Interviewer: This site sets a mixed chemical problem. A helix offers greasy side chains next to charged ones of both signs, and the loops beside it add an aromatic ring, prolines and a run of acidic residues. A binder has to cover the grease without stranding a charge or setting like charges against each other. The target is a DUF4258 domain-containing protein from Gammaproteobacteria, and the starting binder is a nanobody. Everything we discuss, structures and binding effects alike, is a computed prediction; nothing here has been measured.
The target sequence is: MDENNQPIVTFPLQDKVAKQIIRDLASNQTHKVRFGQHAKQRMTERNVTIRQVFDVLKSANSYFTERPHLTPGGSWKCNLLGIAAGERIEVVIDLKECETEPNAYIVTVMVK
The starting nanobody sequence is: EVQLVESGGGLVQAGGSLRLSCVASGITIGSSLMAWYRQPPGNERDWVATIVRENTVYADSVKGRFTVSRDNAKNTLYLQMNSLEPEDTATYYCWDFRHKIWGQGTLVTVSS

Designer: Residues are numbered straight along each chain, not by an antibody scheme. On the target, the helix contributes Lys16, Val17, Gln20, Ile21 and Asp24, while the loops contribute residues 7 to 14 and 98 to 102. In the starting model, the binder's CDR2 lies along the helix, CDR1 and CDR3 reach the loop around target Glu99, and Tyr37, Trp95 and Trp102 cover target Phe11.

Interviewer: The first mutant combines three changes: Thr50→Asp in CDR2, with Phe97→Tyr and Arg98→Thr in CDR3. What happens?

Designer: The combination is predicted to be very harmful. In the parent sequence, Thr50 packs against target Val17, Phe97 only grazes Phe11, Pro12 and Glu99, and Arg98 lies against Glu99 and Thr100. The mutant gives no pose reliable enough to read new contacts from. A likely contributor is the charge that Asp50 brings to greasy Val17, but three changes at once leave the blame unassigned. The parent sequence stays as it is.

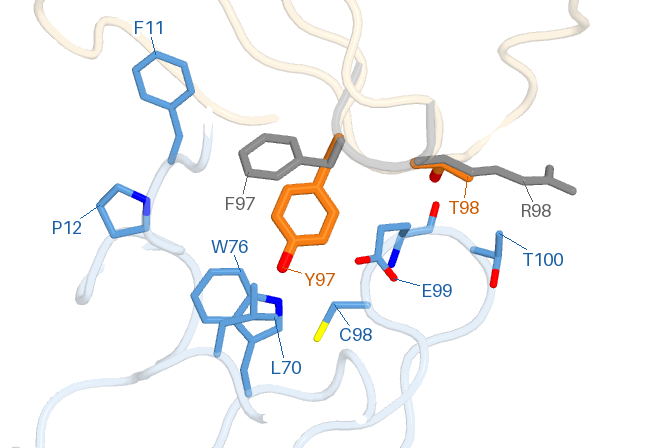
Phe97→Tyr and Arg98→Thr near target Phe11, Pro12, Glu99 and Thr100, with the old side chain gray, the new one orange and the target's residues blue. The close-ups each come from a single predicted structure, whose polar contacts are dashed; only those that persist from model to model count as bonds in the text.

Interviewer: Next come Thr50→Trp and Val52→Lys in CDR2, together with Arg98→Lys in CDR3.

Designer: Computed binding goes down sharply. Thr50 and Arg98 start from the contacts I just described, and Val52 packs on target Ile21 and Pro102. Again the model fails to settle on a binding pose. Lys52 would put a charge where the parent sequence has a greasy contact, which may hurt, though the large Trp50 and the altered residue 98 are equally open to suspicion. None of the three is kept.

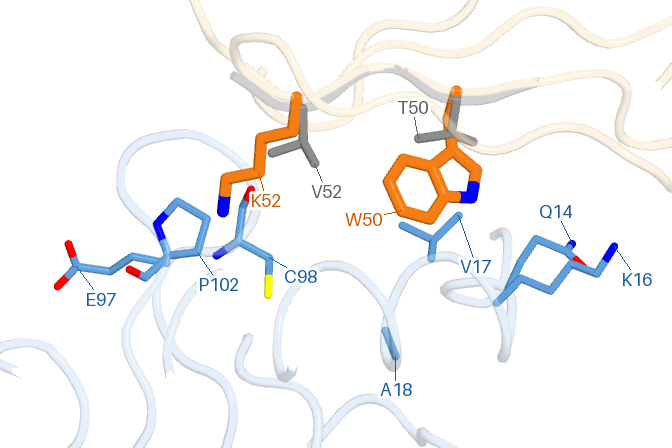
Thr50→Trp and Val52→Lys near target Lys16, Val17 and Pro102.

Interviewer: What about Ser32→Gly in CDR1 with Asn55→Asp and Val57→Thr in CDR2?

Designer: That mutant is also predicted to be strongly harmful. Ser32 makes only slight contact with target Glu99. Asn55 does more, hydrogen-bonding to Gln20 and Asp24, and Val57 packs across Lys16, Val17 and Gln20. No dependable pose comes out for the mutant. Asp55 would face the target's Asp24 with a like charge, a plausible source of trouble, but the other two changes cannot be cleared. The parent sequence is unchanged.

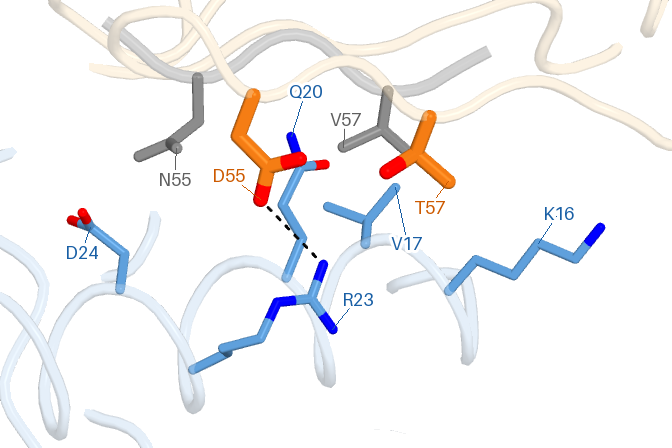
Val57→Thr and Asn55→Asp near target Lys16, Val17, Gln20 and Asp24.

Interviewer: Now a single change, Val57→Ile, which adds one carbon to a CDR2 side chain.

Designer: It is predicted to be harmful, and plainly so. Yet Ile57 packs on the same three target residues as Val57 did: Lys16, Val17 and Gln20. The listed contacts don't explain the drop. The valine stays.

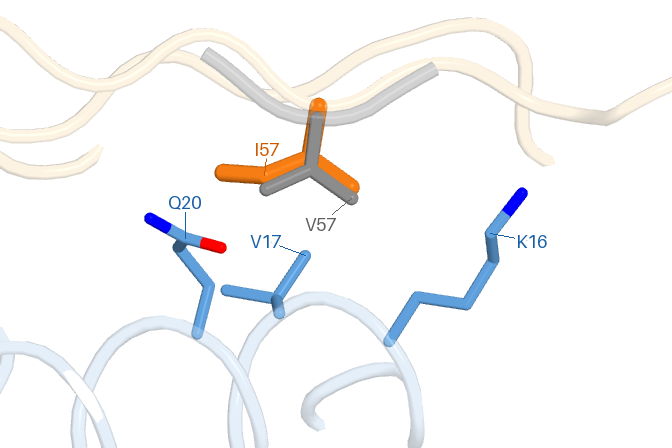
Val57→Ile against target Lys16, Val17 and Gln20.

Interviewer: Arg98→Met, alone, swaps a charged CDR3 side chain for a greasy one of similar length.

Designer: Computed binding falls a long way. Arg98 packs on target Glu99 and Thr100, and with methionine there the predicted pose is no longer trustworthy. Since this is a lone change, the effect belongs to residue 98. The probable reason is the loss of a positive charge beside an acidic stretch of the target. Arginine remains.

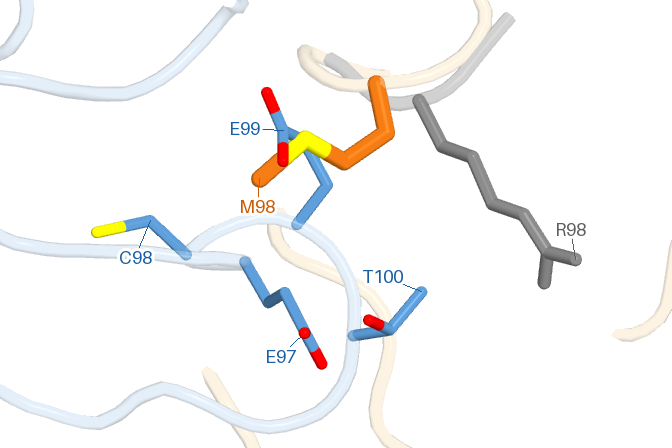
Arg98→Met near target Glu99 and Thr100.

Interviewer: Ser32→Asp, also alone, puts a negative charge in CDR1.

Designer: This one is predicted to be harmless, with computed binding essentially level. Serine has only a marginal contact with target Glu99, and so does the aspartate. One might expect two acids to repel, but the contact is probably too slight for the charge to matter much. With nothing gained, the change is not carried forward.

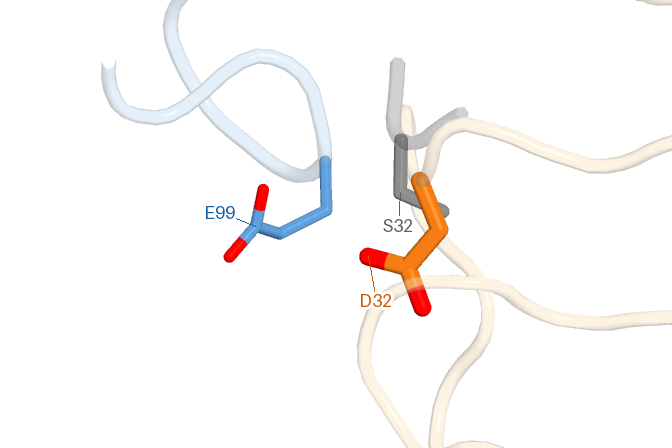
Ser32→Asp near target Glu99.

Interviewer: Then Asn55→His together with Val57→Ile, both in CDR2.

Designer: The pair is predicted to be harmful. His55 keeps everything Asn55 had, including the hydrogen bonds to target Gln20 and Asp24, and Ile57 keeps its three packing partners. The one recorded loss is elsewhere: the binder's Trp47 no longer packs on Val17. Val57→Ile is already harmful by itself, so this result doesn't show whether histidine adds to the damage. Both changes are dropped.

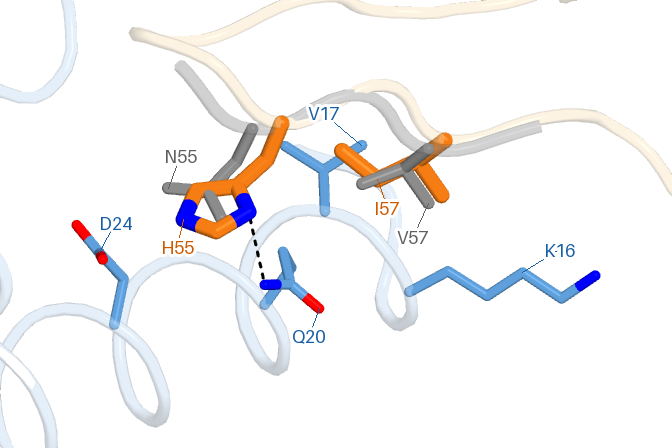
Asn55→His and Val57→Ile near target Lys16, Val17, Gln20 and Asp24.

Interviewer: In CDR1, Ser32→Arg is paired with Leu33→Val.

Designer: Computed binding drops heavily. Leu33 matters in the parent sequence: it packs on target Cys98 and Glu99, and its backbone pairs with that of Glu99 through a hydrogen bond. The mutant yields no pose worth interpreting. Valine is shorter than leucine and may fill the space less well, but the bulky, charged Arg32 arrives at the same time, so the cause stays open. The parent sequence is retained.

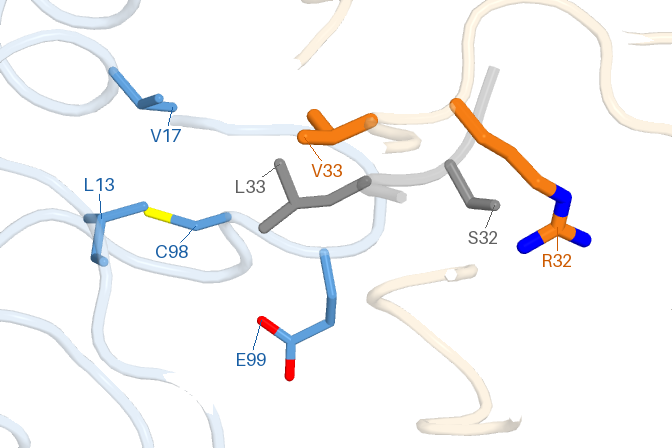
Leu33→Val and Ser32→Arg near target Cys98 and Glu99.

Interviewer: Leu33→Val returns, this time with Asn55→Gly in CDR2.

Designer: This mutant is predicted to be harmful, though less severely than the last. Val33 merely skims target Cys98 and Glu99 and loses the backbone hydrogen bond, while Gly55 has no lasting contact where Asn55 held Gln20 and Asp24. The binder shifts on the surface, and Arg53 picks up packing on Gln29. Both new residues are smaller, which fits the thinner contact, but their shares can't be separated. Neither is kept.

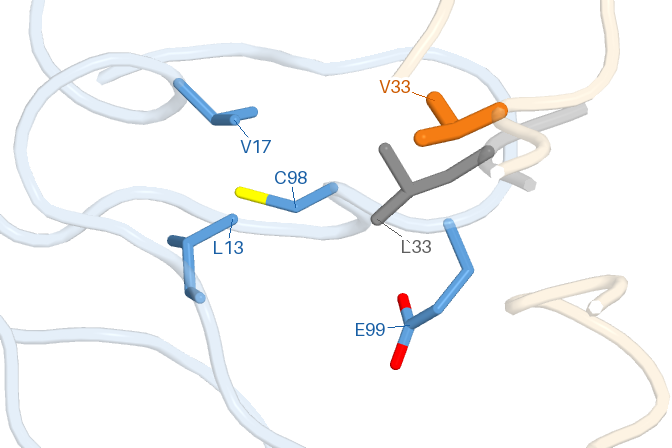
Leu33→Val near target Cys98 and Glu99.

Interviewer: Two aromatic residues change next: Tyr58→Trp in CDR2 and Trp95→Val in CDR3.

Designer: Together they are predicted to be helpful, and both enter the parent sequence. Residue 58 touches the target through its backbone, which hydrogen-bonds to Lys16 before and after. Trp95 packs on target Val9 and Phe11, whereas Val95 has no steady contact. The pose moves: Leu33 leaves Cys98 and Glu99 for Phe11, Val52 gains Gln20, and Phe97 gains Glu99. That new packing may offset what is lost, but the contacts don't fully account for the gain, nor do they say which change earns it.

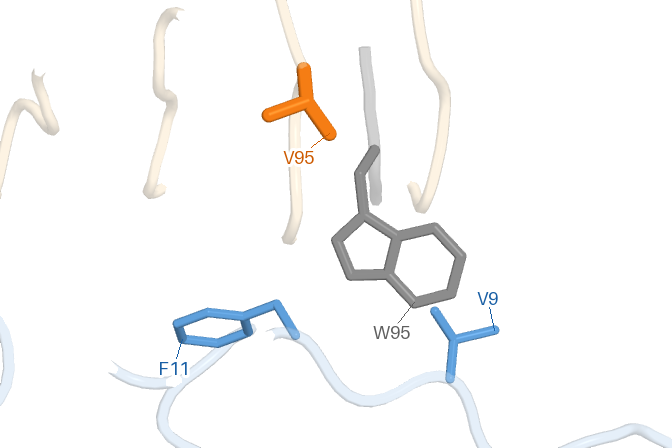
Trp95→Val near target Val9 and Phe11.

Interviewer: On that new parent sequence, three residues shrink: Leu33→Val in CDR1, with Thr50→Ser and Arg53→Ser in CDR2.

Designer: Computed binding goes down. In this pose Leu33 packs on target Phe11, Thr50 on Val17, and Arg53 both packs on Asp24 and forms a salt bridge with it. Val33 and Ser50 are left with glancing contacts, and Ser53 has a hydrogen bond to Asp24 in place of the salt bridge. Some packing on Val9 appears elsewhere, without rescuing the result. Lost bulk and lost charge are both reasonable explanations, and the mutant can't rank them. The parent sequence keeps its three larger side chains.

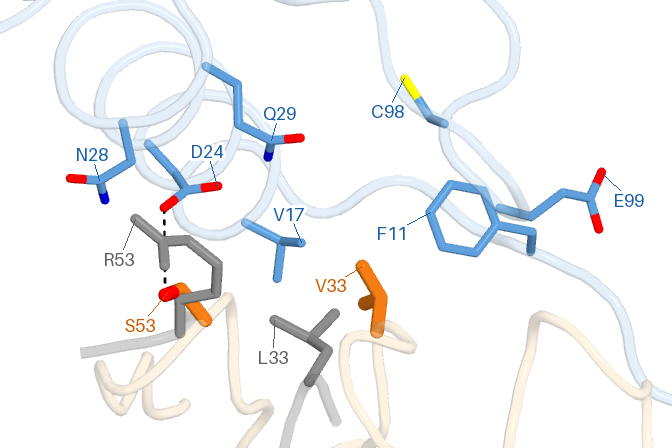
Leu33→Val and Arg53→Ser near target Phe11, Val17 and Asp24.

Interviewer: Two arginines are altered now: Arg53→Lys in CDR2 and Arg98→Asn in CDR3.

Designer: The prediction is strongly harmful. Before the change, Arg53 has its salt bridge with target Asp24, and Arg98 has another with Glu101, plus a hydrogen bond to the backbone of Thr100. Afterwards Lys53 scarcely meets Asp24, Asn98 simply packs on Glu99 and Thr100, and the pose shifts. Losing both salt bridges to the target's acids is the likeliest reason, with no way to divide it between the two positions. Both arginines stay.

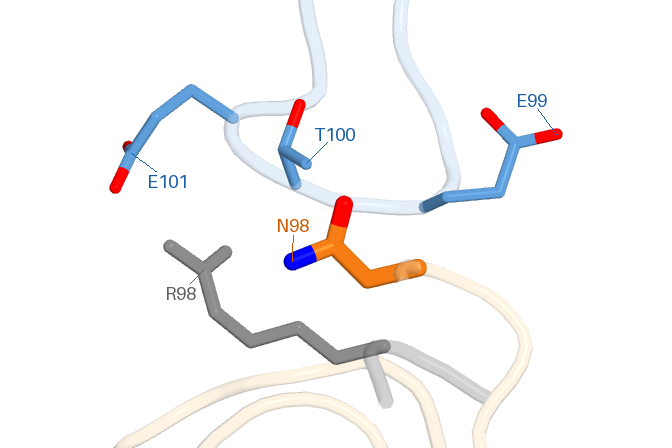
Arg98→Asn near target Glu99, Thr100 and Glu101.

Interviewer: And Arg53→Met with Val57→Gly, both in CDR2?

Designer: Computed binding again falls steeply. The parent sequence has Arg53 bridged to target Asp24 and Val57 packed on Lys16 and Gln20. The mutant has no pose firm enough to describe. Methionine removes a charge that was paired, and glycine removes a side chain that was packed; either could be responsible. The changes are discarded.

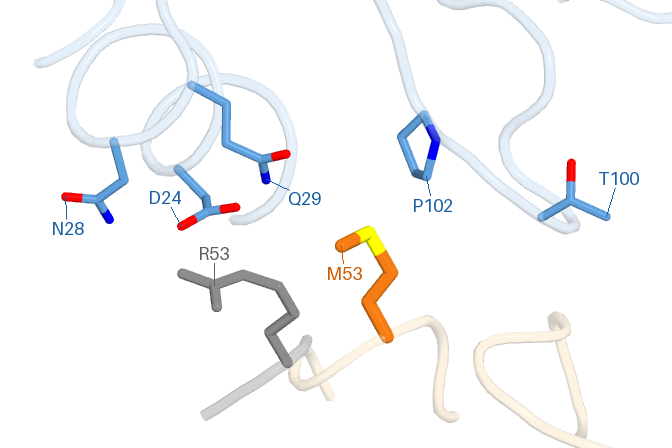
Arg53→Met near target Asp24.

Interviewer: A lone trim comes next, Val52→Ala in CDR2.

Designer: It is predicted to be very harmful. Val52 packs on target Gln20 and Ile21, and Ala52 just brushes Ile21. Leu33 also swaps Phe11 for Glu99, and Trp102 gains Phe11, but that doesn't make up the difference. As the only change, it points to residue 52 itself, and the smaller greasy surface offered to the helix is a fair explanation. Valine stays.

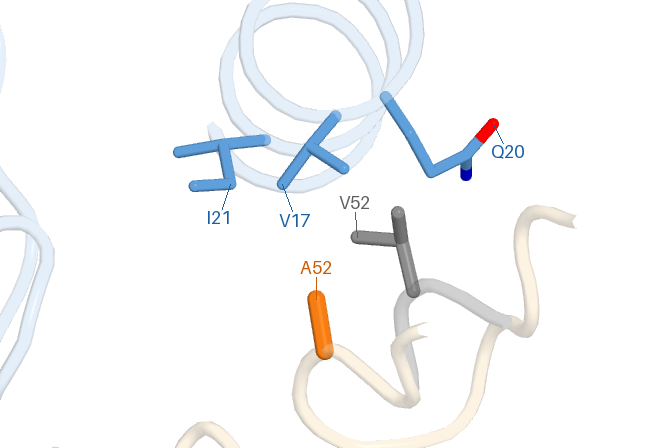
Val52→Ala near target Gln20 and Ile21.

Interviewer: Asn55→Tyr, alone, puts a large aromatic side chain in CDR2.

Designer: This change is predicted to be helpful, and it joins Trp58 and Val95 in the parent sequence. In the shifted pose of that parent, Asn55 packs only on target Gln20; Tyr55 covers both Gln20 and Asp24. The binder moves once more, and Leu33 regains Cys98, Glu99 and the backbone hydrogen bond to Glu99 while giving up Phe11. A broad side chain that is still partly polar seems to suit this stretch of helix.

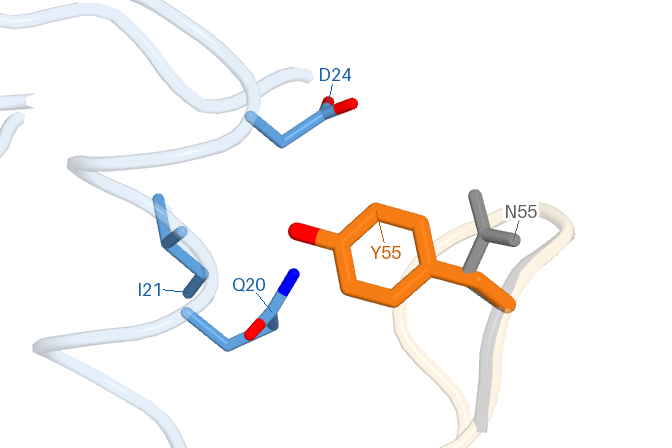
Asn55→Tyr near target Gln20 and Asp24.

Interviewer: Now Ser32→Trp and Leu33→Tyr in CDR1, plus Tyr55→Glu in CDR2.

Designer: Computed binding goes down by a wide margin, even though several contacts are gained. Trp32 packs on target Glu101 and Pro102, and Tyr33 packs on Ile21, Asp24 and Pro102 with a hydrogen bond to Asp24. Against that, residue 33 gives up Cys98 and Glu99, Glu55 no longer packs on Asp24, and Lys100 loses Phe11. Glu55 near acidic Asp24 is a likely liability, though not an isolated one. More contacts don't guarantee a better prediction. The parent sequence stands.

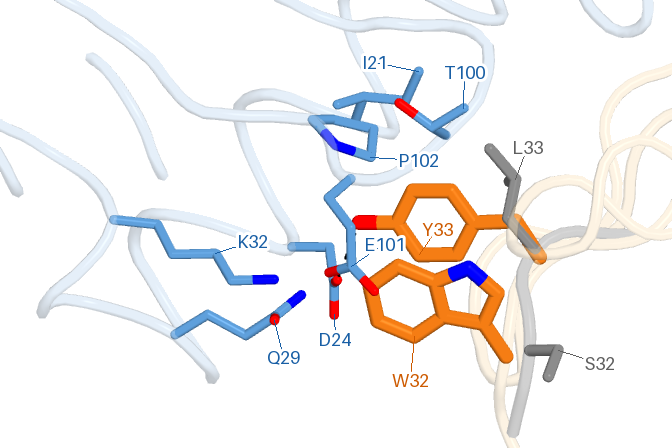
Leu33→Tyr and Ser32→Trp near target Ile21, Asp24, Glu101 and Pro102.

Interviewer: In CDR2, Arg53→Lys is combined with Tyr55→Trp.

Designer: The pair is predicted to be severely harmful. Arg53 has only light contact with target Thr100 and Pro102 in this parent; Lys53 gains a salt bridge with Glu101 but also sits near Lys32, a like charge. Trp55 packs on Gln20 and Ile21 and leaves Asp24. Two hydrogen bonds elsewhere vanish, from Tyr37 to Gln14 and from Trp102 to the backbone of Thr10. Losing those may matter, but the contacts don't settle which change is at fault. Arg53 and Tyr55 remain.

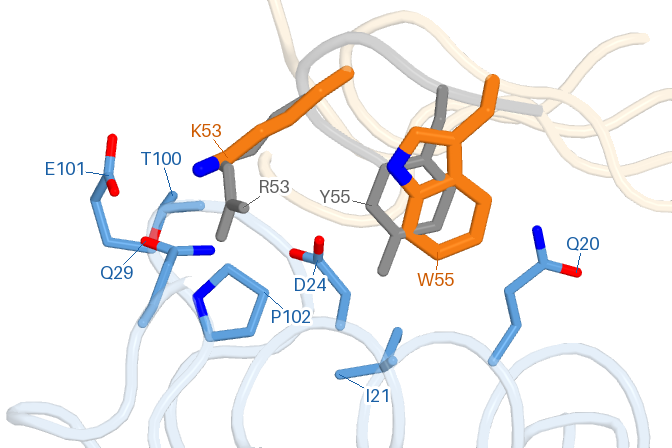
Arg53→Lys and Tyr55→Trp near target Gln20, Ile21, Asp24 and Glu101.

Interviewer: Three changes again: Ser32→Asn and Leu33→Met in CDR1, with Phe97→Tyr in CDR3.

Designer: As a set they are predicted to be helpful, and all three are carried forward. Asn32 has the same faint contact with target Glu99 as Ser32. Met33 keeps Cys98, Glu99 and the backbone hydrogen bond, and adds Leu13. Tyr97 still packs on Phe11, now also on Pro12, and hydrogen-bonds to the backbone of Pro12. The added contacts at 33 and 97 probably help, but no mutant tests either alone.

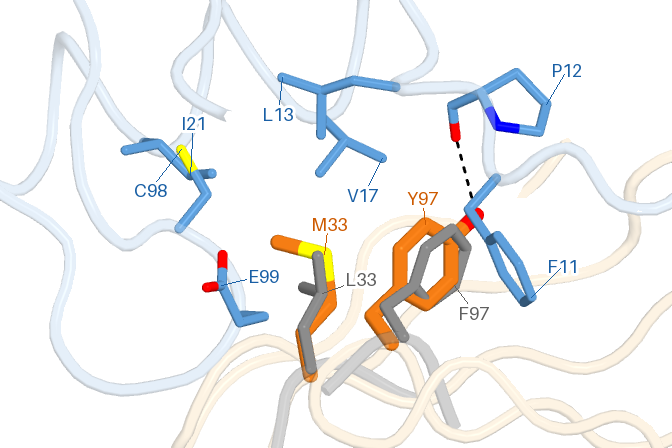
Leu33→Met and Phe97→Tyr near target Phe11, Pro12, Leu13, Cys98 and Glu99.

Interviewer: Finally for CDR3, Arg98→Thr on its own.

Designer: It is predicted to be harmful. Arg98 packs on target Glu99 and Thr100; Thr98 trades that packing for a hydrogen bond to the backbone of Glu99. The new bond apparently doesn't repay the loss of a long, positive side chain beside acidic residues. Arginine is kept.

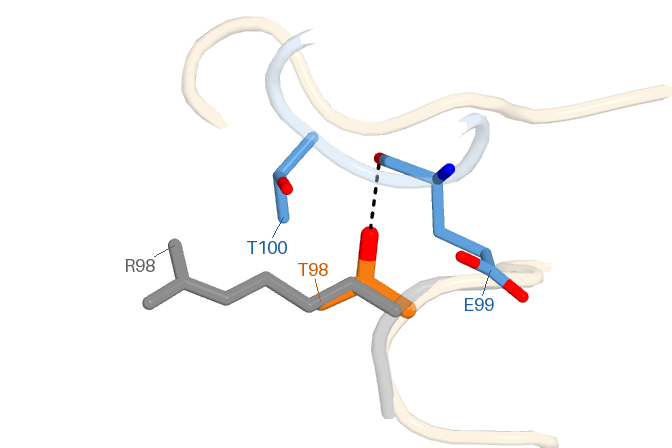
Arg98→Thr near target Glu99 and Thr100.

Interviewer: So which sequence comes out best, and how does it differ from the start?

Designer: The best is the parent sequence as it stood before that threonine. It carries six changes: Ser32→Asn, Leu33→Met, Asn55→Tyr, Tyr58→Trp, Trp95→Val and Phe97→Tyr. Its computed binding is far better than the starting nanobody's, and its predicted interface is confident.
The final sequence is: EVQLVESGGGLVQAGGSLRLSCVASGITIGSNMMAWYRQPPGNERDWVATIVREYTVWADSVKGRFTVSRDNAKNTLYLQMNSLEPEDTATYYCVDYRHKIWGQGTLVTVSS

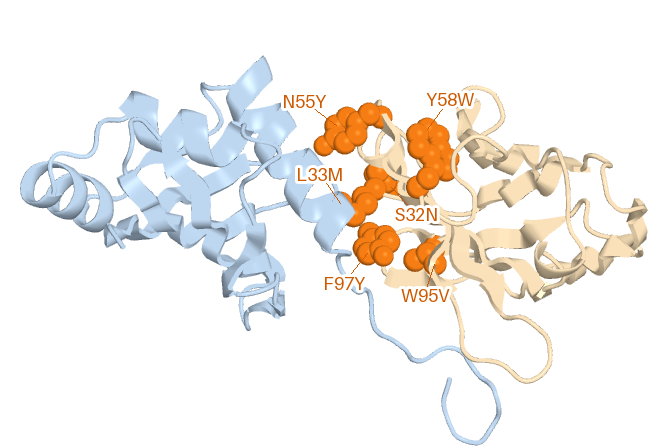
The whole final complex, with the target in pale blue, the binder in pale orange and the side chains that differ from the start as orange spheres.

Interviewer: What does this target want from a binder?

Designer: Along the helix, the predictions favor compact, greasy side chains. Val52 is the clearest case, since alanine alone is strongly harmful. At 57, valine is preferred to isoleucine, while threonine and glycine appear only in failing combinations. Thr50 is best left alone, though Asp, Trp and Ser there were never tested singly. At 55, tyrosine improves on asparagine; Asp and Glu risk repulsion from the target's Asp24, but both were tried only in company.

Facing the acidic loop, Arg98 is the position to protect: methionine and threonine each lose by themselves. Lysine there keeps the charge but was seen only in a failing trio, so it remains an open question. Arg53 also looks worth keeping, as it bridges to the target's Asp24 or Glu101 depending on the pose, yet every replacement came with another change.

Residue 33 seems to want a flexible, greasy side chain against Cys98 and Glu99. Methionine belongs to a helpful set, while valine and tyrosine appear only in harmful ones. Tyr97 suits the Phe11 and Pro12 corner in the final model, though it also featured in the failed first mutant, so its value depends on its partners or is masked by them. Residue 32 tolerates aspartate, which suggests a small polar residue is enough there.

The things to avoid, then, are trimming Val52, removing the positive charge at 98, and placing acids near Asp24. It is also unwise to judge a change by its contact count: Val57→Ile keeps every listed contact and still loses.